Substitutions in a minibinder against a bacterial sugar phosphate isomerase/epimerase

The target was a bacterial sugar phosphate isomerase/epimerase, with this sequence: MRSRRMKIGAITNHISEDLEYGLKVLRELNLPYAEFCGAWNLSAGCHDEVQTEEIVRLVKASGCPVSAVSPRSFYMLPVLTTDVADAEYQQDLAAFRKSIALAKRLGTRLVRAMPFQRPPVIFGAHGAERFLANQNRAWPSLLRLYEEPLRIAEENDIVIAVETGFDTMLSSCSLAARMVEEMGSKHLRIMLDTGNNLYSTETPYPEAYEKIRDYLVHIQLKDARVDVKNGTVEFCALGEGDLAEYLVPLADALRADNFDGVVSLENVYRPVGDTLEESFRRSVGRFIEVFGSAPESTGHKETRKSVATSE

The starting minibinder had this sequence: GIILTDEQKEFYLKQVQKITKRQFPKHAERLEKIMKKAVKKNDADRIFKLLRMVSSGKFGVKEIFAKFEG

Backbone model:
Amino acid sequence: MRSRRMKIGAITNHISEDLEYGLKVLRELNLPYAEFCGAWNLSAGCHDEVQTEEIVRLVKASGCPVSAVSPRSFYMLPVLTTDVADAEYQQDLAAFRKSIALAKRLGTRLVRAMPFQRPPVIFGAHGAERFLANQNRAWPSLLRLYEEPLRIAEENDIVIAVETGFDTMLSSCSLAARMVEEMGSKHLRIMLDTGNNLYSTETPYPEAYEKIRDYLVHIQLKDARVDVKNGTVEFCALGEGDLAEYLVPLADALRADNFDGVVSLENVYRPVGDTLEESFRRSVGRFIEVFGSAPESTGHKETRKSVATSE
Amino acid sequence: GIILTDEQKEFYLKQVQKITKRQFPKHAERLEKIMKKAVKKNDADRIFKLLRMVSSGKFGVKEIFAKFEG
């Protein structure tokens, strides 16, 4: 192969909870990479041994390489009130451990973990003071709660791909970069969820991307319209929302930087009357147009064609 | 915990109905029943947990039922 193509894929259970069928659709659409977030209405890390053997069999039979195993560990756990001894923390940690075992069998070193639920917004006379106090307590708690997952990842030669999220402790790429730098381990890196940039004070490109590009190992793409006045988010098909103007510049930057991770299509937009697959397919055309094309990836190396383009 | 007004309760019931019809059409009625029960009990934590789980795209419906129905 003479040209470097961007690695693209999708979250399989955002196509279908029938794993075999979802993998078949990936192959049909030339989206080769599978991101495994779950199957059969269970999240990654929540399957029994019989189900786990079937996951491995189906993925291997499909020929789809796996970009990440992506459990939802710690997503629902409040950063200020969670203790490592809590049953819910231990349940999420167990799902994380099972996801590591699955990742090894599926041939990926990337396992997602979530950066906990950020403190809620509190209205009233003490809102601002409570917000500031919560920030000072929340960040040390995040780092403390991540010590055990990181130790487990280091012992197993796994990289935690921590996902940015507007409702999490990593609600901006500045915060995600800060966490990676303060934890100081090559086993903690960033999974960028582009929908979260739409809420932050950082543009998705160049501001957000430039803050995390050295730590970026995986991308989940989704689009939305953010209504700041009413405090709401309406998900939409890729390219139809606030991310639309940033897709091409982001893709160009990823190509210029020779990004070696996977860009994974995430489908959370579900118009009434659509099946899961129908709603997923609404984004595929724009996704492949921007991220799947070789012509825009001829890159910064003016002579790359002479080296890479033998037919 | 947070005490919700009648207007907030109505708002969250409408949001769950909208989201579950889109995300979990085959299970929407069952999920809406769970939310109605939480609203009647004024259980804000349970209301927000359900809303977050159905809207996030990170949970299978079996996990949601296990969390809220035992």

Nothing here was measured in the laboratory; the structures and the effects on binding were all predicted by computation.

Variant 1. The first substitution changed lysine 62 to leucine in the binder's fourth helix, where the lysine lay against the target's Asn41 and Leu42. Predicted affinity increased, and this variant became the parent sequence. Leu62 kept both neighbours and added a main-chain hydrogen bond to the Asn41 backbone, although binder Lys58 lost its backbone bond to target Ser43. A nonpolar side chain probably suited the surface beside Leu42 better than a charged one.

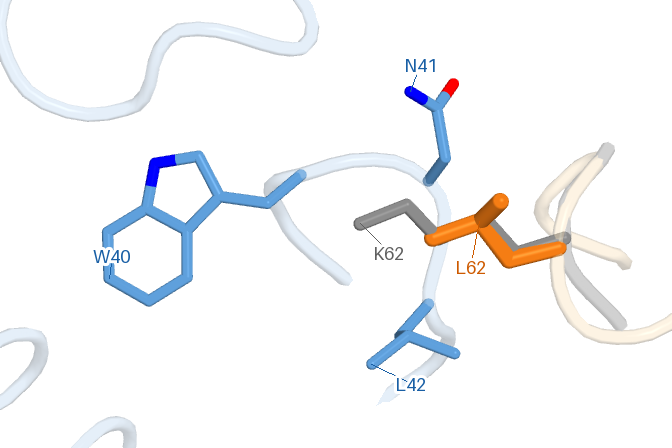
Lysine 62 to leucine is shown beside target Trp40, Asn41 and Leu42, with the old side chain gray, the new one orange and the target's residues blue. The close-ups each come from a single predicted structure, whose polar contacts are dashed; the text follows the consensus of the predictions, so the two can differ.

Variant 2. In the binder's third helix, arginine 52 was changed to lysine. The arginine touched the target's Tyr75, Met76, Gln117 and Asp167, hydrogen-bonded to the backbones of Tyr75 and Asp167, and formed a salt bridge with Asp167. The variant came out behind the parent sequence in the prediction. Lys52 retained the salt bridge and the packing against Tyr75 and Met76, but the hydrogen bonds disappeared, and the binder's first helix lost some contacts. Charge alone apparently could not replace the broad, hydrogen-bonding guanidinium group.

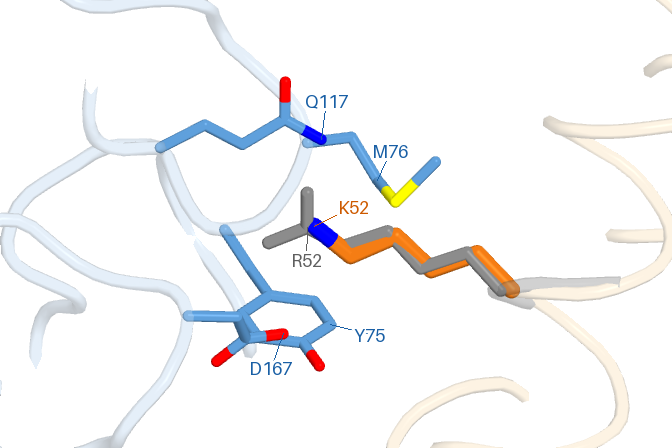
Arginine 52 to lysine is shown with target Tyr75, Met76, Gln117 and Asp167.

Variant 3. The adjacent binder residue, which rested on the target's Met76, was changed from methionine 53 to isoleucine. Predicted affinity decreased sharply. Ile53 still touched Met76, so the contacts did not explain the loss. Possibly the branched side chain fitted less well than the flexible methionine.

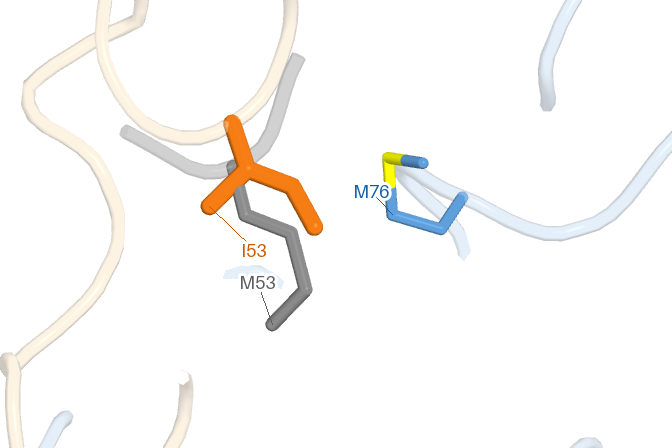
Methionine 53 to isoleucine is shown beside target Met76.

Variant 4. This variant combined arginine 22 to lysine, in the binder's first helix, with leucine 62 to lysine. Arg22 had packed against the target's Arg270 and Val272, and Leu62 against its Asn41 and Leu42. By the model, the variant was far less likely to bind. It could not be placed reliably on the target. Undoing the earlier gain at position 62 probably contributed, but the effects of the two substitutions could not be separated.

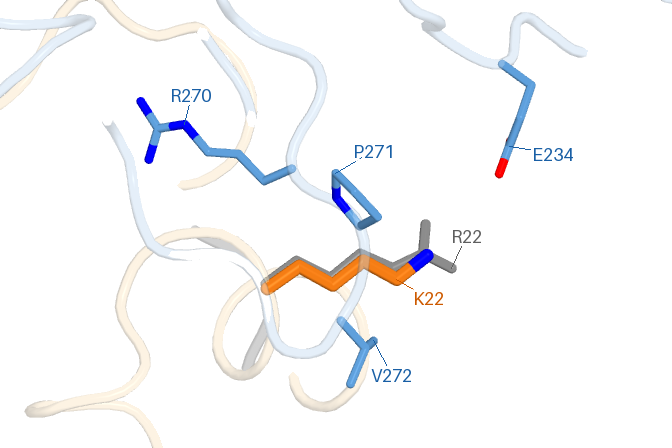
Arginine 22 to lysine is overlaid on the parent's pose, near target Arg270, Pro271 and Val272.

Variant 5. Glutamate 63 to isoleucine altered the binder's fourth helix. The glutamate lay against the target's Leu42 and Ser43, hydrogen-bonded to both the backbone and side chain of Ser43, and formed a salt bridge with Arg72. The substitution was predicted to be very harmful, and no well-defined complex emerged. The likely cause was that a hydrocarbon side chain could supply none of the carboxylate's polar interactions.

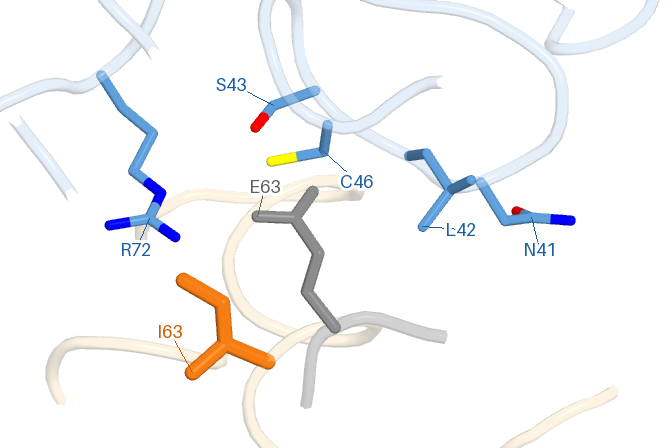
Glutamate 63 to isoleucine is overlaid on the parent's pose, near target Leu42, Ser43 and Arg72.

Variant 6. Lysine 18 to phenylalanine was paired with glutamate 63 to threonine. Lys18, in the binder's first helix, had no lasting contact with the target, whereas Glu63 engaged target Leu42, Ser43 and Arg72. The pair came out far behind in the prediction, with an uncertain binding geometry. A short, neutral threonine was plausibly a poor replacement for the carboxylate, though the phenylalanine may also have done harm.

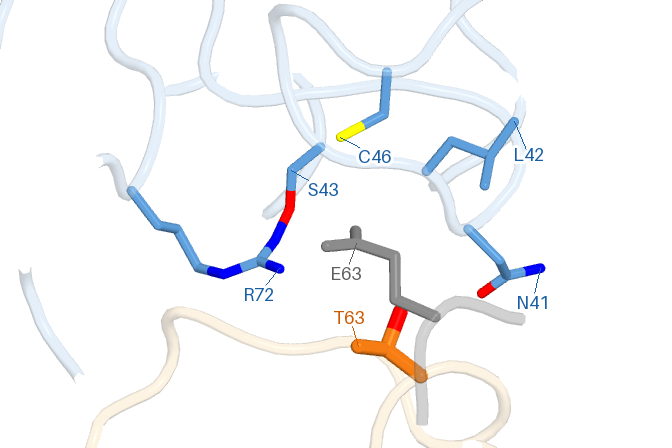
Glutamate 63 to threonine is shown with target Leu42, Ser43 and Arg72.

Variant 7. In the loop between the binder's third and fourth helices, lysine 58 was changed to glutamine. The lysine touched the target's Arg72, Tyr75 and Met114 and formed a salt bridge with Glu163, while lying near the like charge of Arg112. Predicted affinity decreased greatly. Gln58 stayed against Arg72 and hydrogen-bonded to Arg112 and, through its backbone, to target Ser43, but gave up Tyr75, Met114 and Glu163. Binder residues 22, 23 and 62 also lost contacts. Relief from charge repulsion seemingly did not repay the lost packing and salt bridge.

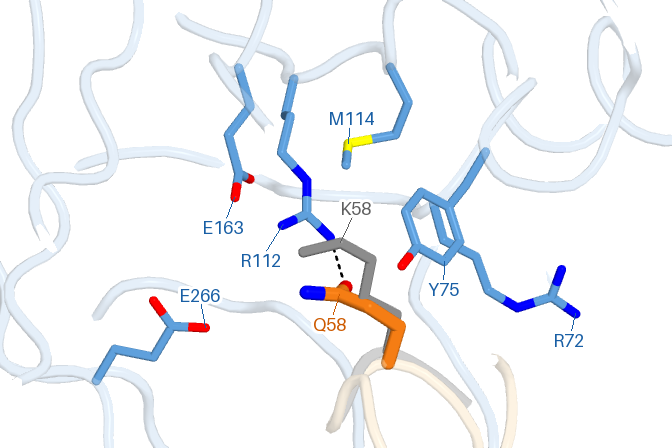
Lysine 58 to glutamine is shown among target Arg72, Tyr75, Arg112, Met114 and Glu163.

Variant 8. Arginine 22 to glutamine was made together with glutamate 63 to aspartate. The arginine had touched target Arg270 and Val272, and the glutamate target Leu42, Ser43 and Arg72. The combination was predicted to be harmless but no improvement, so the parent sequence was retained. Asp63 preserved the hydrogen bonds to Ser43 without the salt bridge to Arg72. Target Arg270 exchanged its contacts with binder Gln23 for a bond to the Gln22 backbone and packing against binder Pro25, suggesting that this part of the interface could rearrange at little cost.

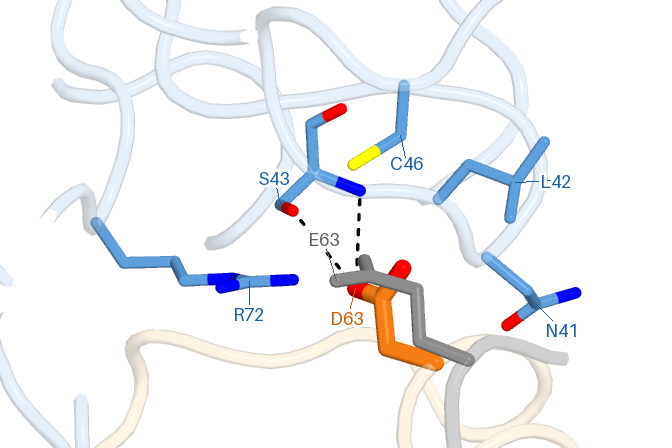
Glutamate 63 to aspartate is shown with target Leu42, Ser43 and Arg72.

Variant 9. Lysine 49 to phenylalanine replaced a residue of the binder's third helix that leaned on the target's Met76. The model rated this variant much less likely to bind. Phe49 still met Met76, and the only contact lost was between binder Arg22 and target Val272. That difference did not readily account for so large an effect.

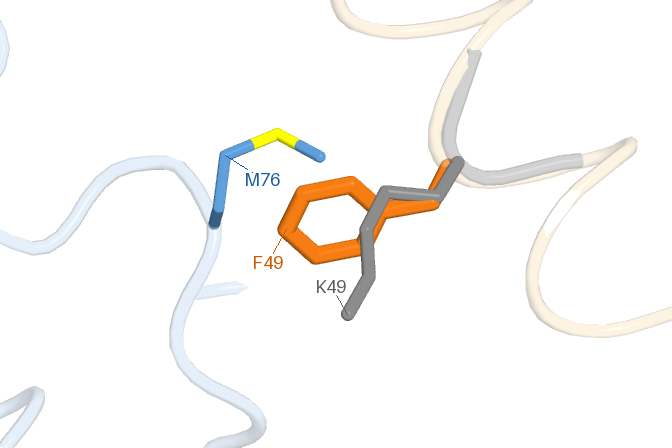
Lysine 49 to phenylalanine is shown beside target Met76.

Variant 10. Glutamate 63 to aspartate was next made alone, shortening the acidic side chain that bonded to target Ser43 and Arg72. Predicted affinity was essentially unchanged, and the substitution was not carried forward. Asp63 again kept the Ser43 hydrogen bonds and the contact with target Leu42 while losing the salt bridge, and binder Gln23 parted from target Arg270. The carboxylate's bonds to Ser43 therefore appeared to matter more than its reach to Arg72.

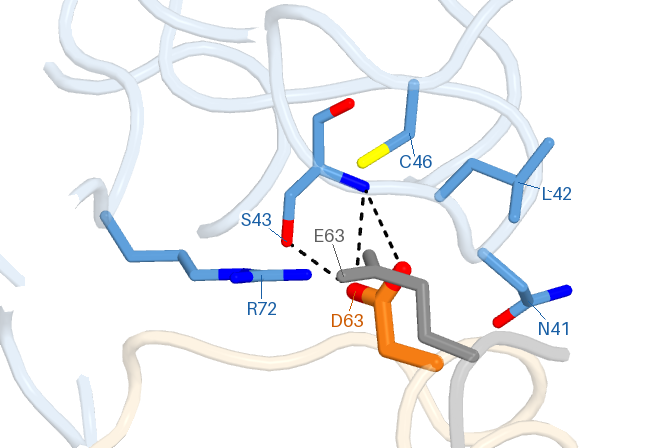
Glutamate 63 to aspartate is shown among target Asn41, Leu42, Ser43, Cys46 and Arg72.

Variant 11. Arginine 52 to tyrosine placed an aromatic ring where the binder's third helix had bonded to target Asp167 and the Tyr75 backbone. The variant fell far behind in the prediction, and its position on the target was unresolved. Tyrosine lacked both the guanidinium group and the positive charge that lysine had preserved, which may explain the heavier penalty.

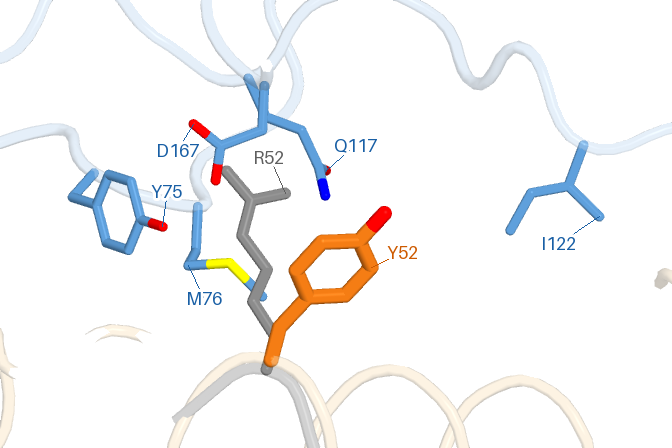
Arginine 52 to tyrosine is shown with target Tyr75, Met76, Gln117 and Asp167.

Variant 12. Lysine 49 to leucine put an aliphatic side chain at the third-helix position that touched target Met76. A large decrease in predicted affinity followed, with no dependable structure for the complex. Since phenylalanine had also fared badly, the lysine's charge or slender shape probably mattered in a way that its contacts did not reveal.

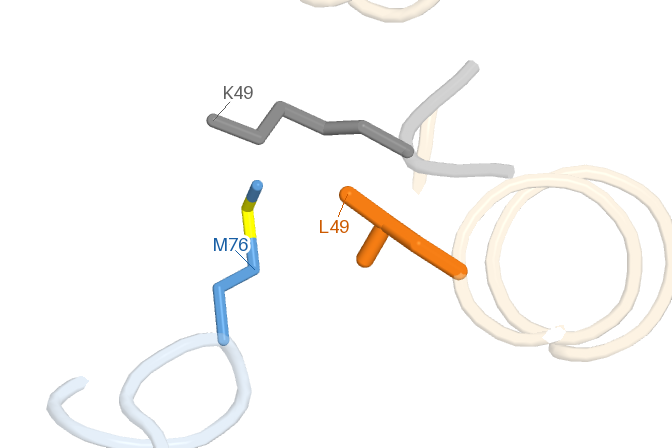
Lysine 49 to leucine is shown beside target Met76.

Variant 13. The binder's fourth helix received both glutamate 63 to leucine and lysine 67 to arginine. Glu63 had bonded to target Ser43 and Arg72, and Lys67 had formed a salt bridge with target Glu88. Together the substitutions were predicted to be strongly harmful. No new contacts could be assigned with confidence. Loss of the carboxylate was the likelier cause, given the earlier variants at position 63, but Arg67 was not tested alone.

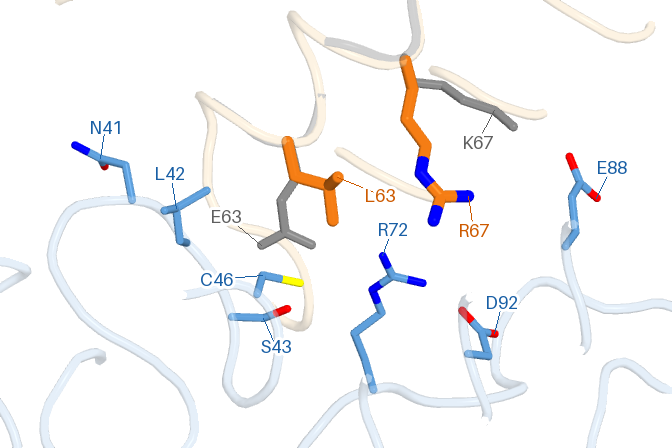
Glutamate 63 to leucine and lysine 67 to arginine are overlaid on the parent's pose, near target Ser43, Arg72 and Glu88.

Variant 14. Lysine 26 to glutamate reversed a charge in the loop after the binder's first helix, where the lysine made no persistent contact with the target. This variant came out ahead in the prediction and became the parent sequence. Glu26 made no persistent contact either. Nearby, binder Pro25 settled against target Arg270, binder Gln23 lost its hydrogen bond to that residue, and binder Arg22 drew away from target Arg270 and Val272. These shifts gave no clear explanation, although a less positive loop may have been more compatible with Arg270.

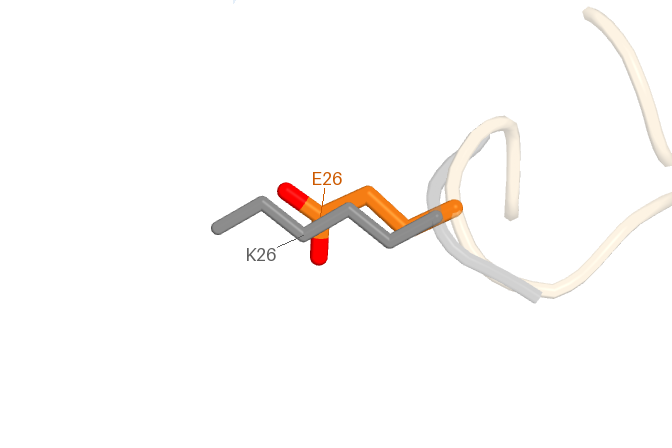
Lysine 26 to glutamate is shown with no target residue near enough to be drawn.

Variant 15. Phenylalanine 59 to aspartate was combined with glutamate 63 to arginine. Phe59, in the loop before the binder's fourth helix, nestled against target Arg72, Tyr75 and Met76, while Glu63 bonded to target Ser43 and Arg72. Binding became far less likely, by the model, and no consistent arrangement could be trusted. The variant had lost an aromatic packing surface and put a positive charge where a carboxylate had faced Arg72; either change could have been responsible.

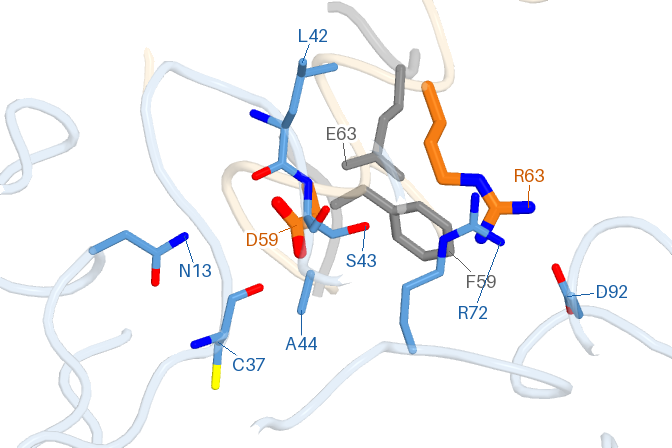
Phenylalanine 59 to aspartate and glutamate 63 to arginine are overlaid on the parent's pose, near target Leu42, Ser43 and Arg72.

Variant 16. Glycine 57 to methionine and lysine 58 to leucine changed adjacent residues in that same binder loop. The glycine backbone had hydrogen-bonded to target His14, and the lysine had touched target Tyr75 and Met114 and paired with Glu163, close to Arg112. Predicted affinity increased, and both substitutions entered the parent sequence. Met57 now packed against target Val268 and Leu58 against target Arg72 and Tyr75, while binder Glu63 gained contact with target Cys46. Nonpolar packing and the removal of repulsion from Arg112 may together have outweighed the lost polar bonds. Neither substitution could be credited separately, and glutamine had shown that removing the charge at position 58 was not sufficient.

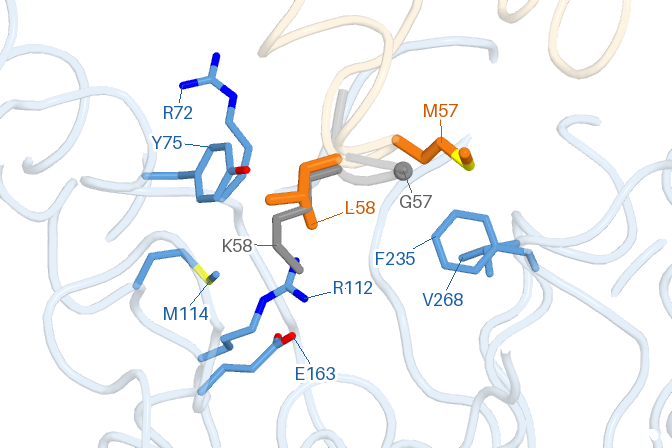
Glycine 57 to methionine and lysine 58 to leucine are shown among target Arg72, Tyr75, Arg112, Glu163 and Val268.

Variant 17. This variant joined arginine 22 to proline, in the binder's first helix, with glycine 60 to leucine, in the loop before its fourth. Arg22 only grazed target Phe235, Arg270 and Val272, and Gly60 made similarly faint contact with target Asn41, Leu42 and Ser43. The pair was predicted to be very harmful, leaving the binding mode undetermined. Proline may have disrupted the helix, or leucine may have crowded a turn that needed glycine.

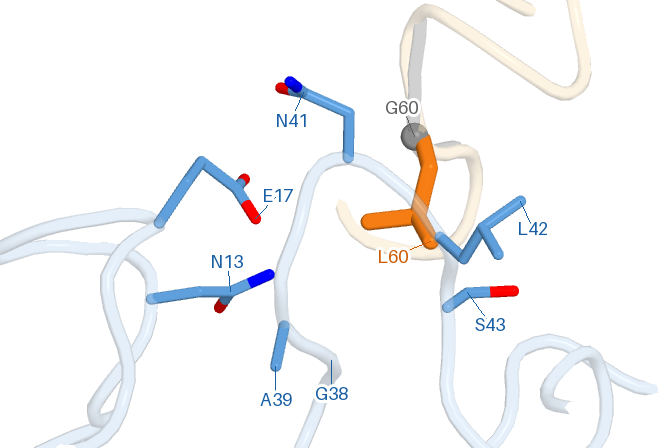
Glycine 60 to leucine is overlaid on the parent's pose, near target Asn41, Leu42 and Ser43.

The best design overall was variant 16, which carried lysine 62 to leucine, lysine 26 to glutamate, glycine 57 to methionine and lysine 58 to leucine. It came out far ahead of the starting design in the prediction, with a confidently modelled interface. Its sequence was: GIILTDEQKEFYLKQVQKITKRQFPEHAERLEKIMKKAVKKNDADRIFKLLRMVSSMLFGVLEIFAKFEG

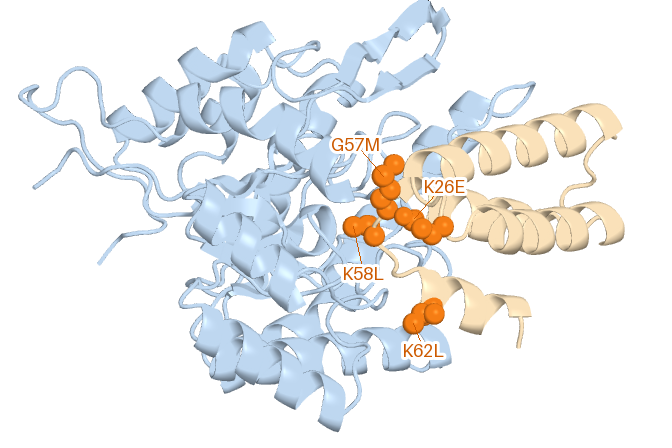
The whole final complex is shown with the target pale blue, the binder pale orange and the side chains that differ from the start as orange spheres.

The predictions favored a binder anchored on two parts of the target. Around the target's Tyr75, Met76 and Asp167, they preferred arginine at binder position 52, for its hydrogen bonds as well as its charge, flanked by the long, unbranched Lys49 and Met53. Binder Ser56 and Phe59 completed this patch. At the target loop from Asn41 to Ser43, they preferred leucine to lysine at binder position 62 and a carboxylate at 63, where glutamate and aspartate both hydrogen-bonded to Ser43.

Between these anchors, the predictions favored the nonpolar binder pair Met57 and Leu58, set against target Val268, Arg72 and Tyr75. At the margins, charges were complementary: in the final complex, binder Glu26 formed a salt bridge with target Arg270, and binder Lys67 kept its bridge to target Glu88. The changes to avoid, by the model, were removing the carboxylate at binder position 63, replacing Arg52, and introducing phenylalanine or leucine at 49, isoleucine at 53 or glutamine at 58. Aspartate at 59, proline at 22 and leucine at 60 were also suspect, although each was seen only alongside another substitution.